# A nanobody interface on phosphoglycerate mutase

A site built largely from loops, with charged side chains beside small nonpolar patches, poses a chemical problem: a binder must cover the nonpolar surface while compensating for the water it strips from each charge. Here the target is phosphoglycerate mutase from Alphaproteobacteria, and the binder is a 117-residue nanobody.

Target sequence: MAATIHLVRHGAHVEAGRVLTGRGSPLGLAPVGREQAAWAARRLTDVVRVETSPQRRTMETAAVIAEHFGLRQPFVADALDELDFGDWTGRAIADLADDPQWARWNEQRAVGQTPGGERMADAVARAVTHLEGLAQADWPGAIVCVSHADIIRGVVANYLGLSLDRVLAFDVDPGSITSLVVGDWGGHLLALNVHAG

Starting nanobody: QVQLVESGGGLVQAGDSLRLSCAASGRTEYLFAMGWFRQAPGKERERVASISTVTGITDYADSVKGRFTISRDNAKRTLYLQMNTLKPEDTAVYYCAALKDYGWDYWGQGTQVTVSS

Backbone model:
Amino acid sequence: MAATIHLVRHGAHVEAGRVLTGRGSPLGLAPVGREQAAWAARRLTDVVRVETSPQRRTMETAAVIAEHFGLRQPFVADALDELDFGDWTGRAIADLADDPQWARWNEQRAVGQTPGGERMADAVARAVTHLEGLAQADWPGAIVCVSHADIIRGVVANYLGLSLDRVLAFDVDPGSITSLVVGDWGGHLLALNVHAG
Amino acid sequence: QVQLVESGGGLVQAGDSLRLSCAASGRTEYLFAMGWFRQAPGKERERVASISTVTGITDYADSVKGRFTISRDNAKRTLYLQMNTLKPEDTAVYYCAALKDYGWDYWGQGTQVTVSS
């Protein structure tokens, strides 16, 4: 069996560009983030199931999409959750952007360790396992999974055989759609980072 | 995919004003912040001012608070730095930069500001 899965990065949230929120923020979408979610909903077709990371920003994005398709409340899947950034959580992005440890982490994500958080490989494994579980059912349409940039980058890298050291070689923008067909043979990337332009 | 081009630098006397401009092109709508940095000879580059493209919240280095103002014209895709009451210690190459998810990934080539006493 195979499933068509649309990975949607949540829309921009109120702390975007200021702090690394990770799993530590109760904040939802900024107004522009809601517009990004609405655009994604209008772009998607044949959606029969919406799943989401447990973060408020992803749940709000997923709710916009589910409402558009007349679907019930999105299914919350912990496997889609944001990377646990450990002690970096809540730090100002401007401060992290100048930090050599943060720079090395972004260059060497295949083996890098967040300070007291997840390894990226483990976060990717939980997401990939979840998607492959979804692909074992016979869905009458596509499944939307609302998640985070790092999770989506890692899933793409997994199916393309790309090193996690290279996940920043492509973009995954807020509200963007990345589409896969996942089956028992692996996965096929249909489209990457589709957004309003 | 983002290009930044600074202009407006020059030689001025202490107490004068200058306005720097930074023209941005390419995929600018998904940037999270823009900012001005400067580097004086023999010193490390430092952040002067930044502005969130999501909220409009600004932040300034202590050395320029009250004298410099960062602003943005979204329609023209242009970042500005208004520099008032210039001092000789403001002499530096000024760089425009843009922040995406994980860092300041886009940089201009810089514009020289020289403040004589």

Every structure and binding outcome here is computed, and none has been measured. Numbering is sequential along each chain rather than by an antibody scheme. Substitutions are always in the binder, and each variant is compared with the parent sequence, the best design up to that point.

## The central contacts of the CDR loops

The first variant is T55V/L99V. In the binder, Thr55 of CDR2 grazes target Val14, and Leu99 of CDR3 rests on target Ile93. This variant likely ranks below the parent sequence as a binder. It has no reliable pose to inspect. Valine may be too short to reach Ile93, but the substitutions cannot be judged separately.

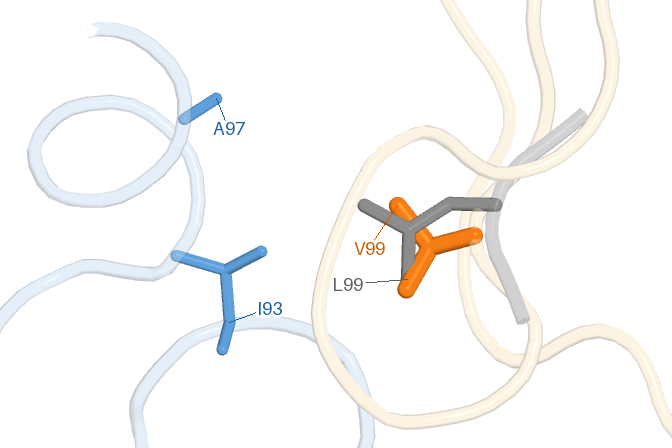
L99V near target Ile93 and Ala97, with the old side chain gray, the new one orange and target residues blue. Each close-up shows one of several predicted models, with close polar atoms joined by dashes; a bond that most other predictions lack is treated as absent in the text.

F32D/L99Q changes the same leucine along with Phe32 of CDR1, which lies against target Ala16, Gly17 and Pro174. The predicted interaction suffers. Gln99 still reaches Ile93, but Asp32 keeps only Ala16. Polar groups probably make poor covers for these nonpolar surfaces.

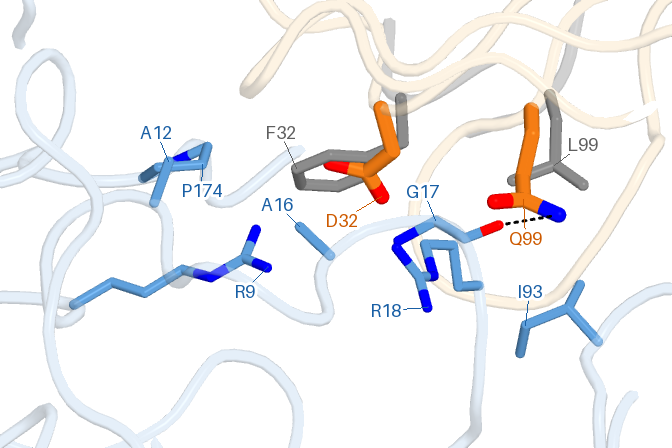
F32D/L99Q with target Ala16, Gly17, Ile93 and Pro174.

F32N/Y102F pairs another Phe32 substitution with removal of a CDR3 hydroxyl. Binder Tyr102 contacts target Trp102, Asp150 and Leu168, hydrogen bonding to Asp150 and, through the backbone, to Trp102. Predicted binding drops sharply. No dependable pose emerges, leaving open whether the lost ring at 32 or the lost hydroxyl matters more.

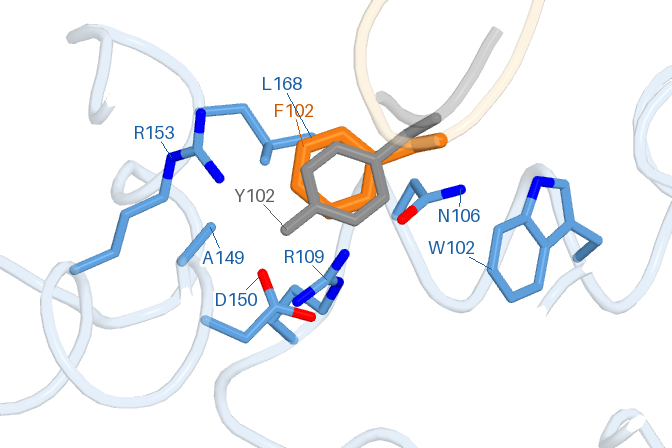
Y102F among target Trp102, Asp150 and Leu168.

F32I/K100Y replaces Phe32 and binder Lys100, which forms salt bridges with target Asp171 and Asp173. The complex is predicted to be less tight than the parent's. Ile32 shifts to target Gly17 and Ile93, while Tyr100 touches Asp171 and hydrogen bonds to Asp173 and the neighbouring backbone. These contacts, and new ones elsewhere, apparently fail to make up for the lost charge pairing and Pro174 contact.

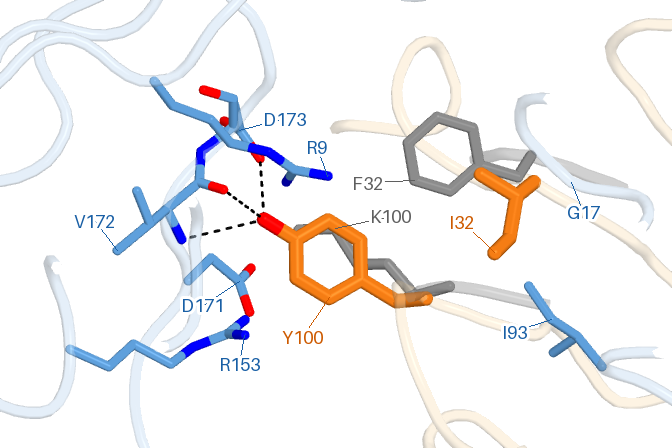
F32I/K100Y with target Gly17, Ile93, Asp171 and Asp173.

S52K/K100R keeps the positive charge facing those aspartates and adds another at binder Ser52, which only brushes target Ala16. The modelled interaction is severely undermined. With no trustworthy pose, the cause is uncertain. Lys52 might be repelled by target Arg18, or the broader arginine might fit poorly at 100.

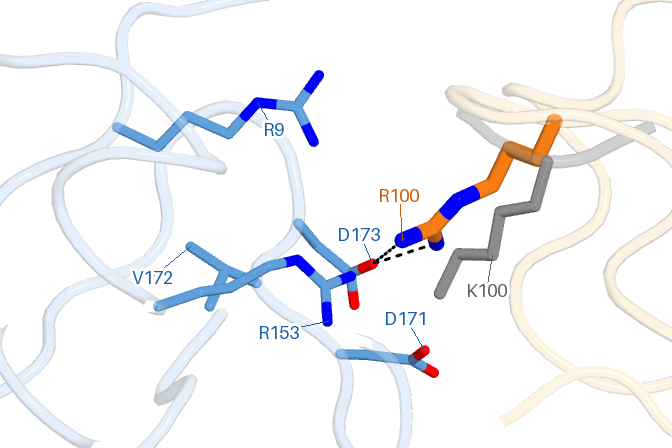
K100R near target Asp171 and Asp173.

## CDR1 and the edges of the site

E29L/Y30F alters the binder where it meets the target's C-terminus. Glu29 touches target Gly197, while Tyr30 lies against target Asp173, Pro174 and His195 and hydrogen bonds to His195. The variant likely ranks alongside the parent sequence, which is retained. Leu29 and Phe30 preserve the packing, although the hydrogen bond goes and binder Arg27 leaves His195. The tyrosine hydroxyl seems dispensable here.

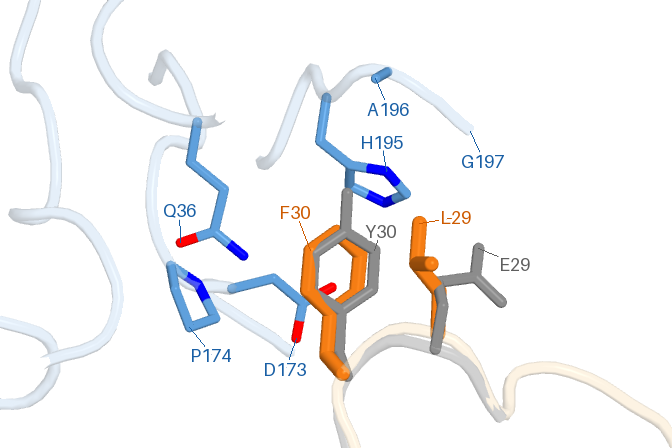
E29L/Y30F beside target Asp173, Pro174, His195 and Gly197.

Y30Q removes the ring from that same set of contacts. The interaction is predicted to suffer, and the pose becomes uncertain. Read with the previous variant, this suggests that position 30 contributes more through a broad packing surface than through side-chain hydrogen bonding.

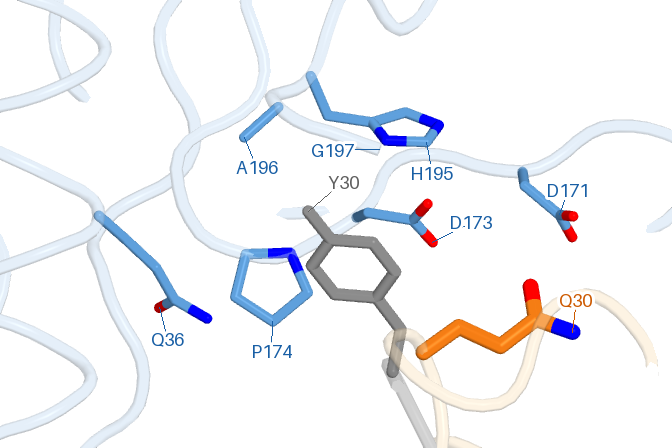
Y30Q near target Asp173, Pro174 and His195.

E29R/T55V/G103L touches all three CDRs. Glu29 sits on target Gly197, while Thr55 and Gly103 hardly meet target Val14 and Ala97, respectively. Predicted binding increases, and this becomes the parent sequence.

Arg29 hydrogen bonds to the Gly197 backbone, Val55 settles on Val14, and Leu103 reaches target Asn106. Binder Ser52 and Ile57 now meet target Arg18, and binder Val54 meets target Ala12, although binder Tyr102 gives up its backbone hydrogen bond and its packing on target Asp150. Broader coverage plausibly explains the gain, but no single substitution can be credited. T55V also appeared in the weaker first variant, which shows how little a combination says about each member.

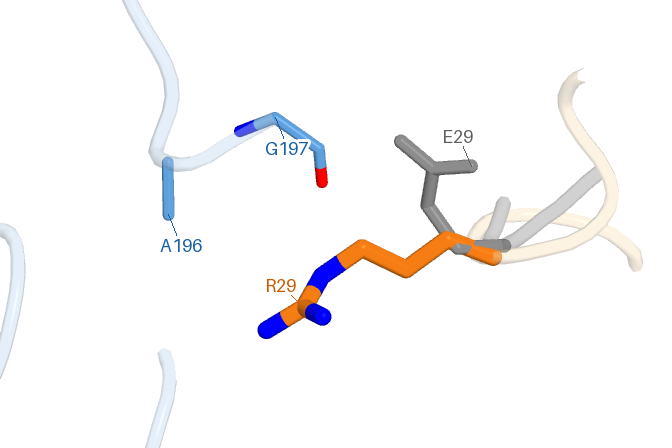
E29R beside target Ala196 and Gly197.

## Around the target's arginines and Gly17

In A33T/D101N, the residues replaced are Ala33, which skims target Gly17, and Asp101, which now forms salt bridges with target Arg9 and Arg153. The complex is expected to bind less tightly than the parent's. Thr33 hydrogen bonds to the Gly17 backbone, but Asn101 keeps only a hydrogen bond to Arg153. A neutral amide probably serves these arginines less well than a carboxylate. The binder's framework also acquires mixed contacts, with Arg47 pairing with target Asp95 and Asp98 while Asp59 approaches the like-charged Asp95.

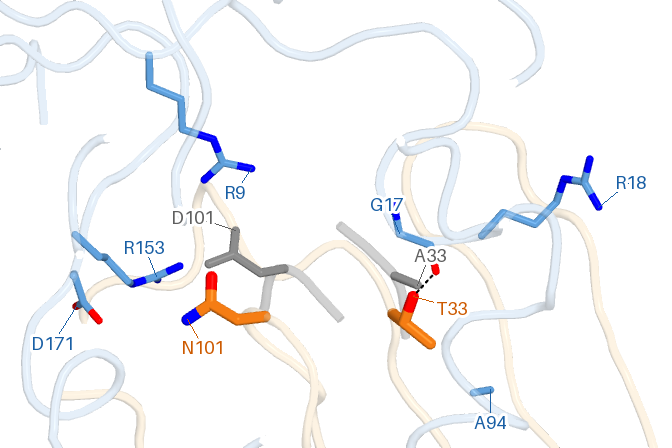
A33T/D101N with target Arg9, Gly17 and Arg153.

F32H/S52R replaces Phe32, now on target Ala16 and Pro174, and Ser52, now on target Arg18. The predicted interaction is badly undermined. His32 moves to target Gly17 and Ile93, hydrogen bonding to the Gly17 backbone, and Arg52 pairs with target Asp95. Binder Val54 loses target Ala12, and binder Asp101 comes close to target Asp171. The new polar contacts seem to belong to a shifted, less favorable pose.

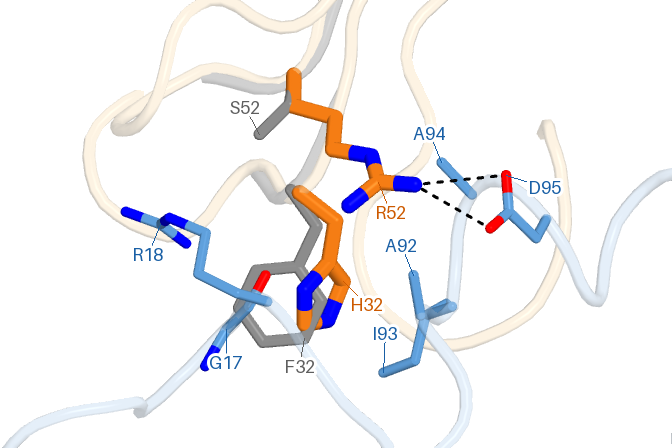
F32H/S52R near target Gly17, Arg18, Ile93 and Asp95, with the old binder overlaid on the new pose.

F32H alone isolates the change over Ala16 and Pro174. It likely ranks far below the parent sequence. His32 touches target Ala16 and Gly17 but misses Pro174. Aromaticity alone is evidently insufficient, and the larger, less polar phenyl ring probably suits this patch better.

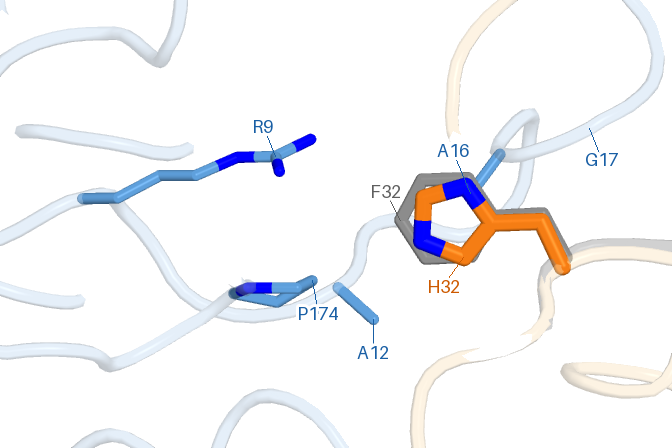
F32H among target Ala16, Gly17 and Pro174.

## CDR3 and its neighbours

R29G/Y102E removes Arg29 from target Gly197 and puts an acid in place of binder Tyr102, which now lies against target Leu20, Ile93 and Trp102. The predicted interaction benefits, and the variant becomes the parent sequence.

Glu102 keeps the tyrosine's packing partners, while Gly29 makes only glancing contact with the target. Binder Tyr30 leaves target His195 and gains a backbone hydrogen bond to target Asp173, which loses its salt bridge with binder Arg27. Glycine may let CDR1 resettle, and glutamate may suit the nearby target arginines, though it shows no salt bridge. The contacts do not settle which matters.

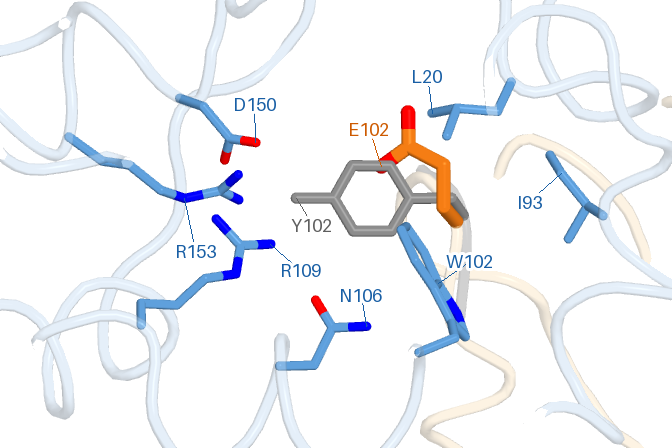
Y102E among target Leu20, Ile93, Trp102, Arg109 and Arg153.

D105K reverses the charge of a CDR3 residue with no steady target contact. Predicted binding increases, and the substitution is carried forward. Lys105 forms a salt bridge with target Asp171, while binder Tyr30 loses its packing against target Asp173. As the only change, D105K earns the credit, probably by placing a complementary charge beside the acidic loop.

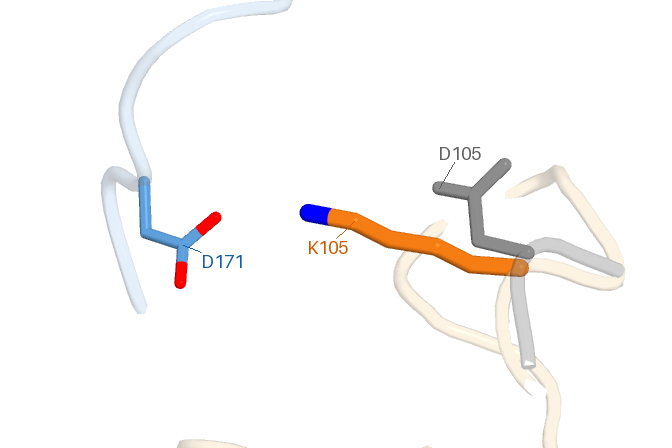
D105K beside target Asp171.

G29I/E102Y/L103K replaces Gly29, which grazes target Asp173, Glu102, which lies on target Leu20, Ile93 and Trp102, and Leu103, which rests on target Asn106. The complex is predicted to bind far less tightly than the parent's. No reliable pose is found. Tyrosine was accommodated at 102 earlier, so a stiffer CDR1 or the added charge at 103 may contribute.

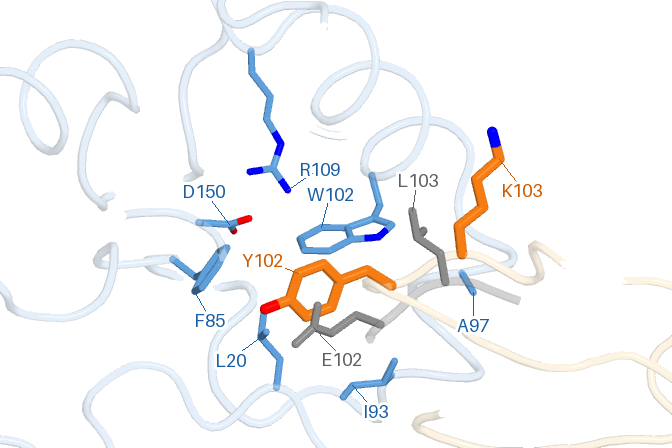
E102Y/L103K, from the G29I/E102Y/L103K variant, near target Leu20, Ile93, Trp102 and Arg109.

L99H/E102M changes the same glutamate together with Leu99, now against target Gly17 and Ile93. The modelled interaction is strongly undermined. His99 loses Gly17, Met102 loses Ile93, and binder Asp101 approaches the like-charged target Asp171. The backbone hydrogen bond from binder Tyr30 and the packing of binder Val54 also disappear, suggesting a disturbance that spreads beyond CDR3.

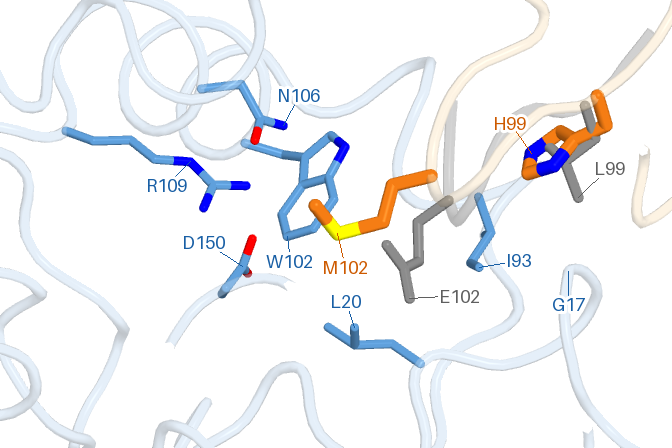
L99H/E102M with target Gly17, Leu20, Ile93 and Trp102.

G29N/D101E/E102D replaces the lightly engaged Gly29 and exchanges the acids: Asp101, paired with target Arg9 and Arg153, lengthens, while Glu102, on target Leu20, Ile93 and Trp102, shortens. The variant likely ranks far below the parent sequence. Glu101 keeps the salt bridges but nears target Asp173, and Asp102 reaches only Ile93. Asn29 hydrogen bonds to the target's Gly197 backbone, while binder Tyr30 loses its backbone bond to Asp173. Net charge is unchanged, so side-chain reach and loop geometry are the likely causes.

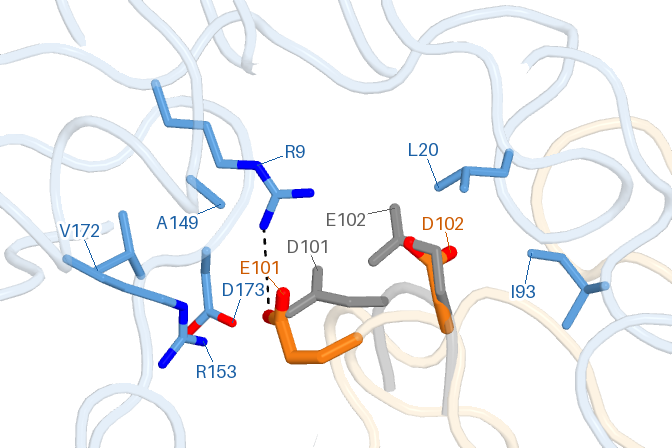
D101E/E102D, from the G29N/D101E/E102D variant, with target Arg9, Ile93, Arg153 and Asp173.

F32D puts an acid where Phe32 now covers target Arg9, Ala16 and Pro174. The predicted interaction suffers. Asp32 only skims target Ala16 and Gly17 and forms no salt bridge with Arg9, while binder Tyr30 again loses its backbone hydrogen bond. Lost packing is the probable cause, though the contacts do not explain why histidine cost more in an earlier parent.

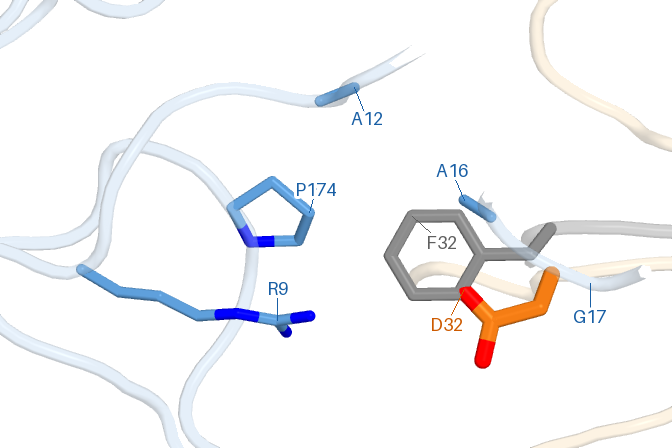
F32D among target Arg9, Ala16, Gly17 and Pro174.

## The whole interface

The best design is the D105K variant, which carries E29G/T55V/Y102E/G103L/D105K relative to the start. It is predicted to bind far better than the starting nanobody, with a confidently modelled interface.

Final nanobody: QVQLVESGGGLVQAGDSLRLSCAASGRTGYLFAMGWFRQAPGKERERVASISTVVGITDYADSVKGRFTISRDNAKRTLYLQMNTLKPEDTAVYYCAALKDELWKYWGQGTQVTVSS

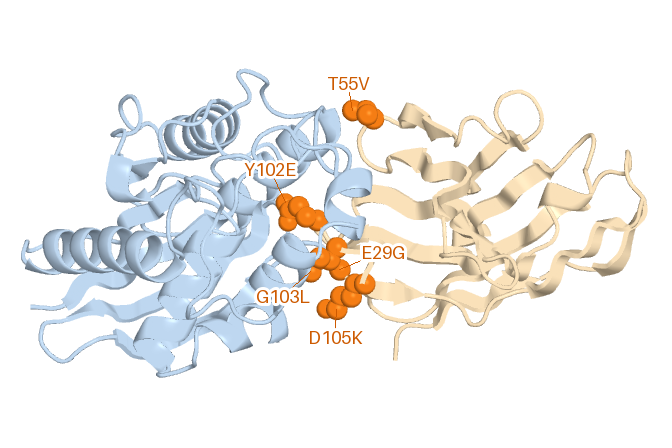
The final complex, with the target pale blue, the binder pale orange and side chains that differ from the start as orange spheres.

The predictions favor matched charges on CDR3: binder Asp101 for target Arg9 and Arg153, Lys100 for target Asp171 and Asp173, and Lys105 for Asp171. In CDR1, they favor Phe32 over target Arg9, Ala16 and Pro174, and an aromatic ring at 30 against Pro174. The evidence is most direct at binder positions 30, 32 and 105, where single substitutions were compared.

Around this core, the favored design places Leu99 on target Gly17 and Ile93, Glu102 along target Leu20, Ile93 and Trp102, and Leu103 on target Asn106. Binder Val54 and Ile57 cover target Ala12 and Arg18, and position 29 is a flexible glycine.

The predictions disfavor smaller polar residues at 30 or 32. With less certainty, since these changes came in combinations, they also disfavor long basic side chains at 52, replacing Leu99 or Lys100, neutralizing Asp101, and exchanging the acids at 101 and 102.